Variants of a minibinder against 3-mercaptopropionate dioxygenase

The target was 3-mercaptopropionate dioxygenase from Pseudomonadota: MRVPSTQFNRFVRDFTQLVDNFPGDETQILSKGRELLVEIVRRDDWLPEEYAQAHPQYYQQYLLHADPADRFSVVSFVWGPGQKTPIHNHTVWALIGVLRGGERAESFEVGLPGQPMRSLGIEYLKPGTVESISPRTGDIHRVSNTYEDRVSISVHVYGGNIGRISRHVFDPQTSARKTFISGYSNDAEISG

The starting design was a 91-residue minibinder: QITLQHANTQLLMSELEFNKLSKDKKKKVMKLMMKFAKDDEDLKELVKSKDVKSFLFPDDADTTELYEIFRKNPKLHTKFLKKFQKAIAQA

Backbone model:
């Protein structure tokens, strides 16, 4: 077990049952899954330290659980001070829960070819809160640590093995996209 | 101590930097890559491959194959990345 935590193991069991009970039903999975994720992110006492480690140069993405049938995955994101992602999409649904610190999420709409992308606004997520995204409602964003002087941690659930999914990053000035597969920060443990 | 995620992100950032180079500098980078790979048969084959060509000279090409090659061979990934970054810096 990557995460020897009673709270996390119960979460994984309950989320597994959720996807068993509502196969392919994104609406039910997001609605009920949000409630499950809130329960574990409202307490910051279960994440093993090895999956909470920041890196000075780049945000970290640790795989905590991968469903054997790739129906969902659970990932901790660790944002060092001032760290941010490129603008990217997901191609799958996600639930995003903040465990520690805060996330700044800016949503985007793709422009015409060669034209700038359009910002759809910024949300600030606080510890214990959960938000959802979906390709159906919009899944293109740039995420950053709210803080310039401390680490933030979020726990995400994705509708696939997100580190293996082909997706895109975007150029904000031209709307051009480029294929991207992220991998995981603990892949050496996984690849073996 | 480089992870797959860090390597993939650095690869992407390096390609974005490469894409901004003049046509002459892009040619110099590719010449340097071949020079740096001369004694490493696996790296030489990779630098010549369609997968690297599609990645560096995109024309709506799918680059998923290159990421899979690197996932299966992390040592080749880090070798390519280090040489690529070096070639960009020297061009």
């Amino acid at each position: 077990m990557r995460v020897p935590s009673t709270q996390f193991n119960r979460f994984v069991r309950d989320f597994t049952q959720l996807v068993d009970n509502f196969p392919g039903d994104e609406t039910q999975i997001l609605s009920k899954g949000r409630e499950l994720l809130v329960e574990i992110v409202r307490r910051d006492d279960w994440l093993p330290e090895e999956y909470a480690q920041a890196h000075p140069q780049y945000y970290q993405q640790y795989l905590l659980h991968a469903d054997p049938a790739d129906r969902f995955s659970v990932v901790s994101f660790v944002w060092g001070p001032g760290q941010k992602t490129p603008i990217h999409n997901h191609t799958v649904w996600a639930l995003i829960g903040v465990l520690r610190g805060g996330e700044r999420a800016e949503s985007f709409e793709v422009g015409l070819p060669g034209q700038p992308m359009r910002s759809l606004g910024i949300e600030y997520l606080k510890p214990g809160t959960v938000e959802s995204i979906s390709p159906r409602t919009g899944d293109i964003h740039r995420v950053s640590n709210t803080y310039e002087d401390r680490v933030s941690i979020s726990v995400h659930v994705y509708g696939g093995n997100i580190g293996r999914i082909s997706r895109h990053v975007f150029d904000p000035q031209t709307s051009a996209r480029k294929t991207f597969i992220s991998g995981y920060s603990n892949d050496a443990e996984i690849s073996g | 101590q480089i992870t797959l995620q860090h390597a993939n992100t650095q690869l992407l950032m390096s390609e974005l930097e490469f894409n901004k180079l003049s046509k002459d500098k892009k040619k110099k980078v590719m010449k340097l890559m071949m020079k740096f790979a001369k004694d490493d048969e696996d790296l030489k084959e990779l630098v010549k491959s369609k997968d690297v060509k599609s990645f560096l000279f995109p024309d709506d090409a799918d680059t998923t194959e290159l990421y899979e090659i690197f996932r299966k061979n992390p040592k080749l990934h880090t070798k390519f990345l280090k040489k690529f970054q070096k070639a960009i810096a020297q061009a």

The site ran along target residues V169 and K178 to F180, all in strands, into the loop from I181 to S185, and took in target Y58 on another loop. The binder laid helix 1 across this surface, while helix 4 reached target K178 and helix 5 met target F180 and I181. Computation, not experiment, supplied the structures and decided whether each change strengthened binding, weakened it or left it alone. Residues below belong to the binder unless called the target's.

Variant 1. Y67T/R71L was predicted to bind far worse than the start. In helix 5, Y67 had rested against target F180 and I181, and R71 had sat close to the like charge of target R164. The variant could not be placed reliably. Losing the aromatic ring may have outweighed any relief from repulsion, though the two mutations were not separated.

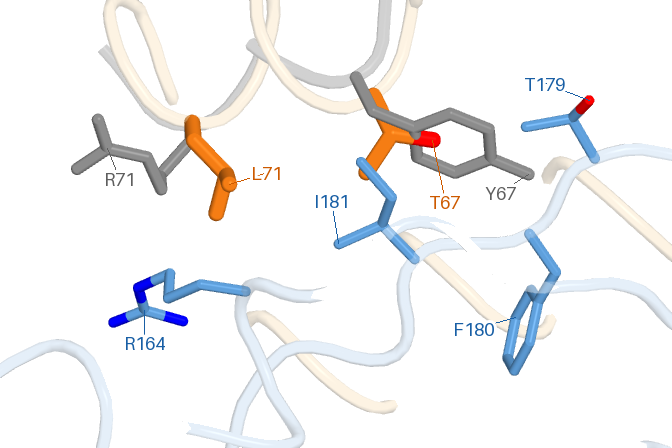
Y67T/R71L is laid onto the earlier pose near target R164, F180 and I181, with old side chains gray, new ones orange and target residues blue. The close-ups each come from a single predicted structure, whose polar contacts are dashed; some don't hold up in repeat predictions, and the text doesn't count them.

Variant 2. T9Y/Y67L was a poorer predicted binder than the start. T9 had packed against target Y58 and hydrogen-bonded to it, and no dependable binding mode emerged after the change. Tyrosine may have been too bulky there, or leucine a poor substitute for the ring over target F180 and I181.

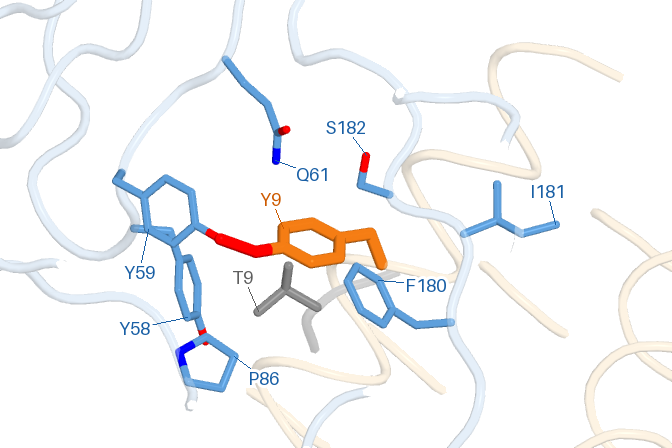
T9Y is shown with target Y58, Y59, P86 and F180.

Variant 3. With L4V/F55Q/E68I, predicted affinity fell sharply. L4 had lain against target G183 and D187, F55 had met target K178 through packing and a backbone hydrogen bond, and E68 had only grazed target I181. The new arrangement was uncertain, but putting β-branched valine and isoleucine into helices could have contributed to the loss.

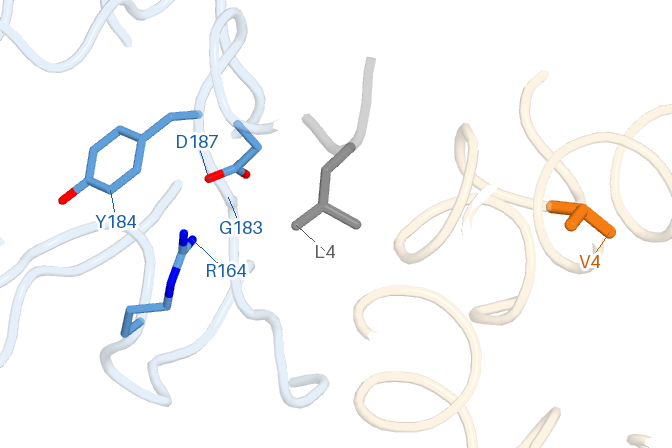
L4V is laid onto the earlier pose beside target G183, Y184 and D187.

Variant 4. F55M/P58D was predicted to boost binding and became the running best. M55 only brushed target K178, where phenylalanine had made fuller contact, and D58 lost the faint touch that proline had made with the same lysine. These contacts did not explain the gain. An acidic loop residue might suit the basic target R177 and K178 at longer range.

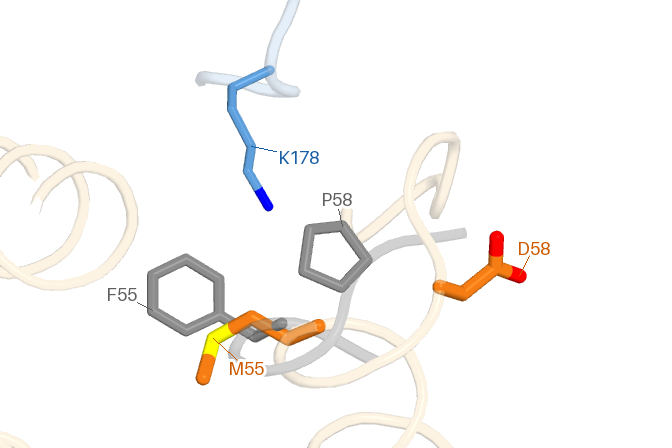
F55M/P58D is shown beside target K178.

Variant 5. L4F/R71S, added to that design, was inferior by the score. L4 had packed against target D187, whereas the larger phenylalanine only skimmed it and target G183. S71 gave up the contact with target R164. The binder shifted, gaining a salt bridge from D59 to target K178 but losing hydrogen bonds to target Y59, S166 and T179.

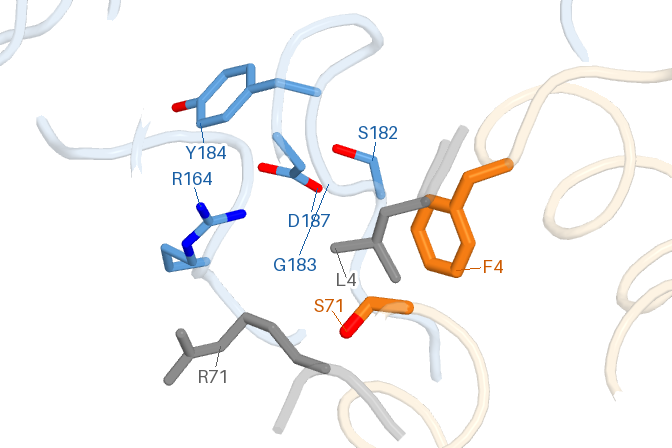
L4F/R71S is shown with target R164, G183 and D187.

Variant 6. Q10P/L16E was predicted to diminish binding greatly. Q10 had hydrogen-bonded to target Y58, and L16 had lightly touched target K178; the variant found no convincing position. Proline lacks the amide hydrogen that a helix needs and probably disturbed helix 1, although the new charge at position 16 may also have hurt.

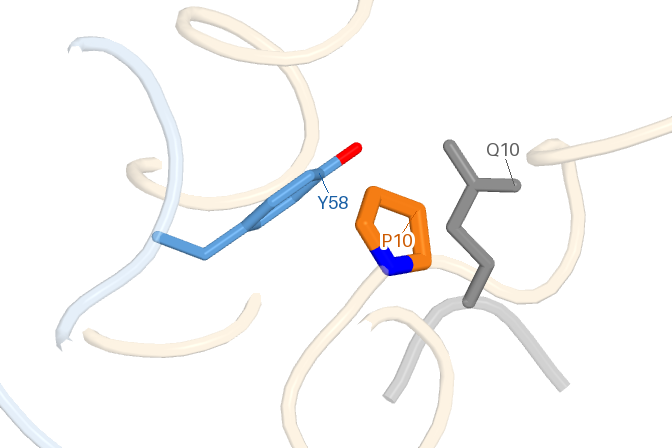
Q10P is shown next to target Y58.

Variant 7. T64Y/Y67I was a much poorer predicted binder than the running best. T64 had hydrogen-bonded to target S166, while Y67 had covered target T179, F180 and I181. With no trustworthy model of the complex, crowding at position 64 and loss of the flat ring at 67 both remained plausible causes.

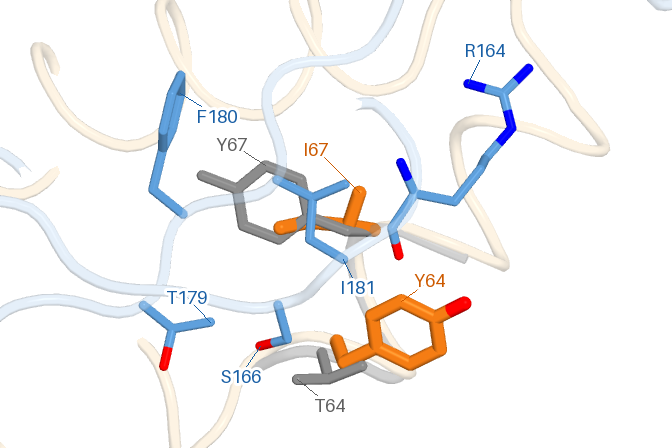
T64Y/Y67I is overlaid on the earlier pose with target S166, T179, F180 and I181.

Variant 8. Under M55E/T63H, predicted affinity dropped steeply. M55 had been at the edge of contact with target K178, and T63 had made a backbone hydrogen bond with target T179. The variant's placement was unresolved. Glutamate might look like a partner for that lysine, but either mutation could have unsettled the segment running beside the target strand.

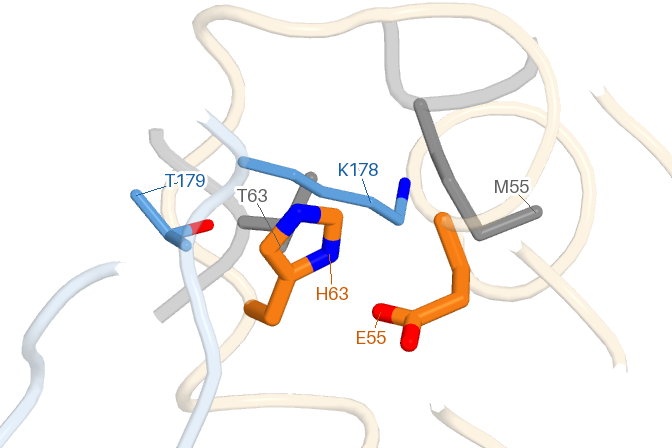
M55E/T63H is shown with target K178 and T179.

Variant 9. N8M/E15Y was predicted to bind worse. N8 had hydrogen-bonded to the backbone of target I181, and methionine, lacking the side-chain amide, made no lasting contact. Y15 pressed on target K178 more fully than glutamate had, but contacts with target S166 and D187 disappeared elsewhere. The added packing apparently did not repay these losses.

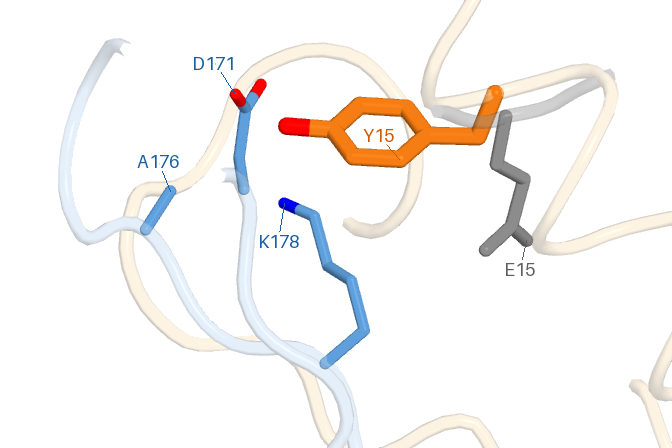
E15Y is shown near target D171, A176 and K178, with the old binder laid onto the new pose.

Variant 10. L12K/L16R was far inferior by the score. L12 had sat on the hydrophobic pair of target V169 and F180, with L16 just reaching target K178. No reliable complex was obtained. The likely trouble was a charge placed on a nonpolar patch, together with more positive charge beside target R177 and K178.

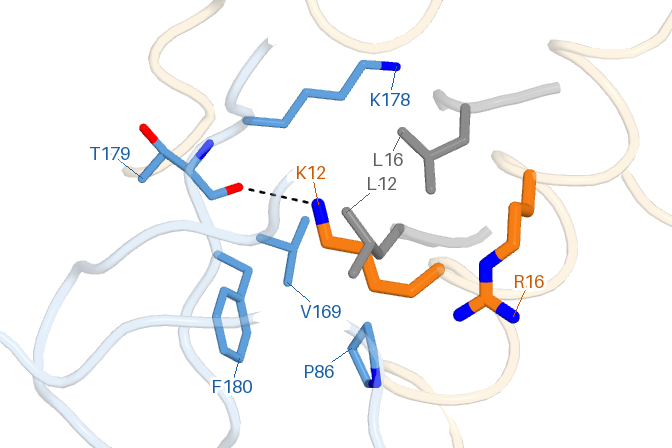
L12K/L16R is shown against target V169, K178 and F180.

Variant 11. Q5D/Y67M was predicted to bind much worse. Q5 had hydrogen-bonded to the backbone of target Y59 and leaned on target G183 and Y184, while Y67 had covered target T179 to I181. The new contacts could not be trusted. Aspartate is shorter and has no side-chain donor, and methionine has no ring, so either could have been responsible.

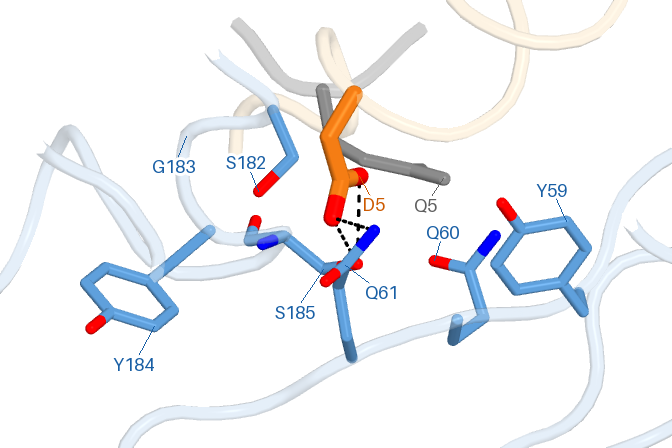
Q5D is shown among target Y59, Q61, G183 and Y184.

Variant 12. With H6Y/E15A, predicted affinity rose sharply, and both mutations joined F55M/P58D in the running best. H6 had contacted target Y58, and tyrosine extended this to target Q57. A15 settled against target K178, which glutamate had scarcely reached. The binder shifted, bringing T3 to target H55 and Q57, and L16 now lay across target F170, D171 and A176 to K178. The small alanine may have let the helix approach more closely, but neither mutation was tested alone.

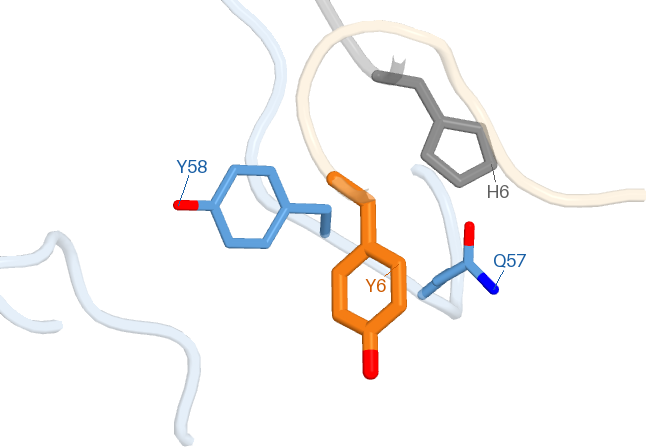
H6Y is shown with target Q57 and Y58.

Variant 13. Y6S/L16S was a far poorer predicted binder than this new running best. S6 traded the packing on target Q57 and Y58 for a hydrogen bond to target Q60. S16 kept only a slight touch on target D171 out of leucine's broad footprint, and the binder moved. Serine probably offered too little surface at one or both positions.

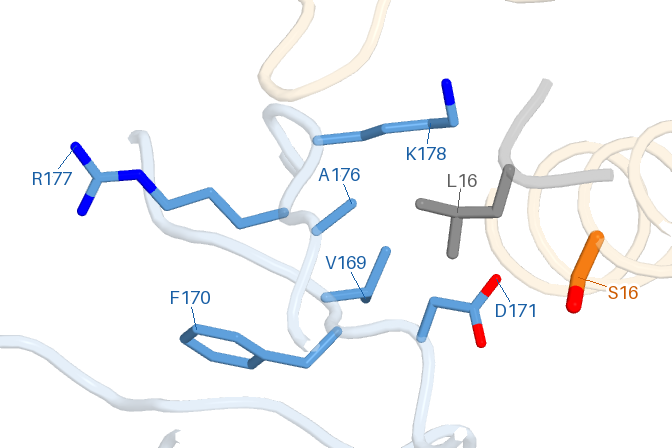
L16S is shown facing target F170, D171, A176, R177 and K178.

Variant 14. Q5N/Y6Q/N19S was predicted to diminish binding severely. N19 had hydrogen-bonded to target K178, which serine hardly reached, and Q6 kept target Y58 but not Q57. In a shifted pose, N5 exchanged glutamine's hydrogen bond to target Y184 for bonds to target S182, G183 and S185, while T9 lost its bond to target Y58. The shorter asparagine may have drawn the helix away from a better seat, so added hydrogen bonds need not mean a better interface.

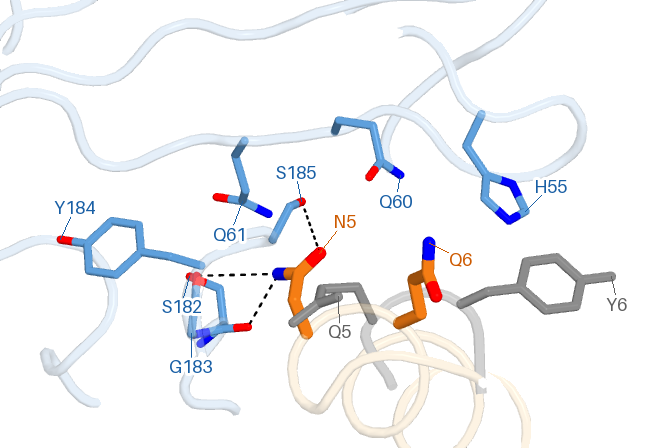
Q5N/Y6Q is shown with target Q61 and S182 to S185.

Variant 15. I2T/T3S/L16V was greatly inferior by the score. T2 lost isoleucine's marginal contact with target Q57, and S3 lay against target S185 instead of target H55 and Q57. V16 merely grazed target V169 and K178. As with serine, the shorter side chain seemed unable to fill leucine's place, though the N-terminal mutations may have shared the cost.

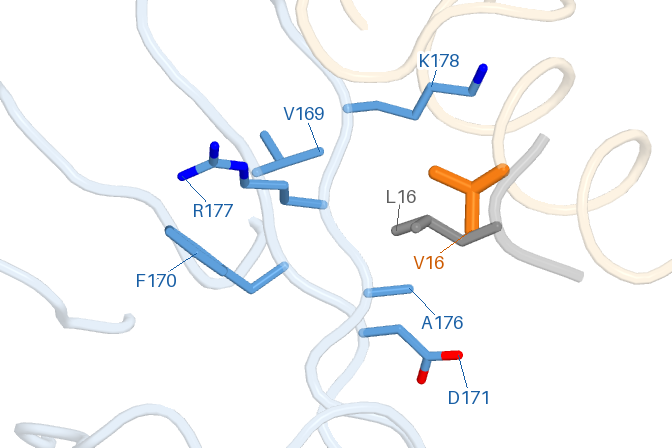
L16V is shown with target V169, F170, D171 and K178.

Variant 16. Y6Q/L12A/M13E was predicted to bind better and was carried forward as the running best. Q6 retained target Y58 while letting go of target Q57, A12 still met target V169 and F180, and E13 kept target P86 but lost methionine's contact with target V169. Elsewhere, Q5 gained a hydrogen bond to target Y59, and L4 returned to target D187. Alanine may have allowed closer seating while staying nonpolar. Y6Q had also been part of variant 14, which suggested that it was not the main problem there.

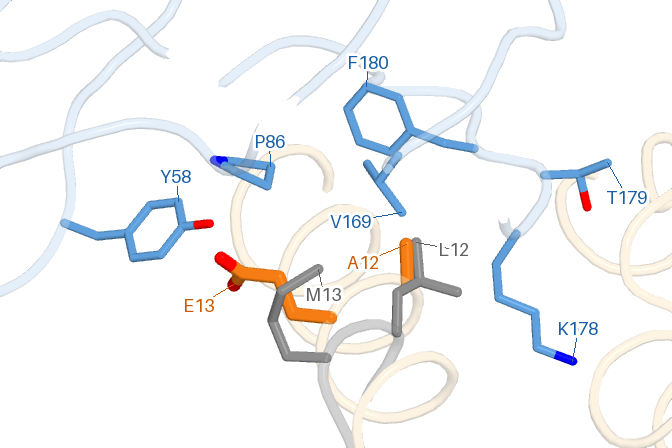
L12A/M13E is shown with target P86, V169 and F180.

Variant 17. Q5L/N8I left predicted binding essentially unchanged, and the running best was kept. Q5 had hydrogen-bonded to target Y59 and S185, and N8 to the backbone of target I181. L5 instead packed along target Y58 to Q61 and S182, and I8 against target F180. Nonpolar packing appeared to compensate for the lost polar contacts.

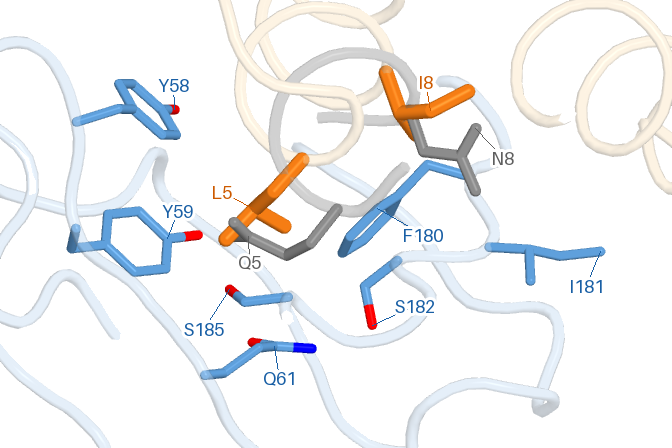
Q5L/N8I is shown with target Y58, Y59, Q61, F180 and I181.

The best design overall was variant 16, which differed from the start by H6Q/L12A/M13E/E15A/F55M/P58D. It was predicted to bind far better than the start, and its interface was modelled with confidence.

Its sequence was: QITLQQANTQLAESALEFNKLSKDKKKKVMKLMMKFAKDDEDLKELVKSKDVKSMLFDDDADTTELYEIFRKNPKLHTKFLKKFQKAIAQA

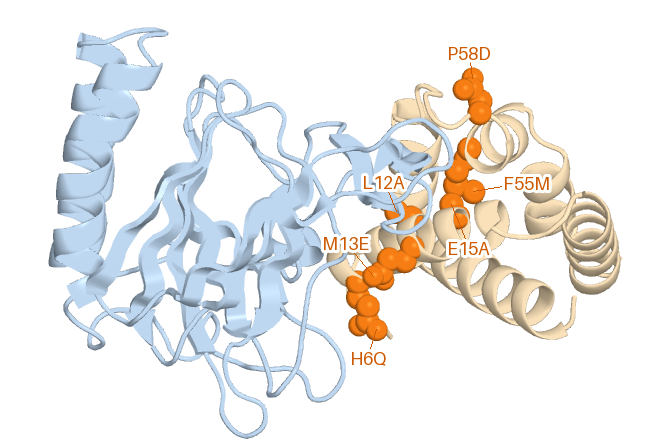
The whole final complex is shown with the target pale blue, the binder pale orange and the side chains that differ from the start as orange spheres.

The predictions favored an interface carried mainly by helix 1. In its middle, they favored designs with alanine at 12, over target V169 and F180, and at 15, against target K178, followed by a leucine at 16 long enough to span target V169 to D171, R177 and K178. Nearer the N-terminus, Q6, T9 and Q10 gathered around target Y58, with tyrosine also accommodated at 6, and E13 rested on target P86. Positions 5 and 8 could be either hydrogen-bonding glutamine and asparagine or nonpolar leucine and isoleucine. Beyond that helix, the favored design set D59 and D60 against target K178 and R177, hydrogen-bonded A61 and T63 to target T179, and kept the aromatic Y67 on target F180 and I181.

The predictions disfavored variants that replaced L16 or Y67, put proline in helix 1, placed positive charges at 12 and 16, or shortened Q5 to aspartate or asparagine. Because every variant combined mutations, these preferences were inferred from combinations, with the most consistent support for keeping leucine at 16 and tyrosine at 67.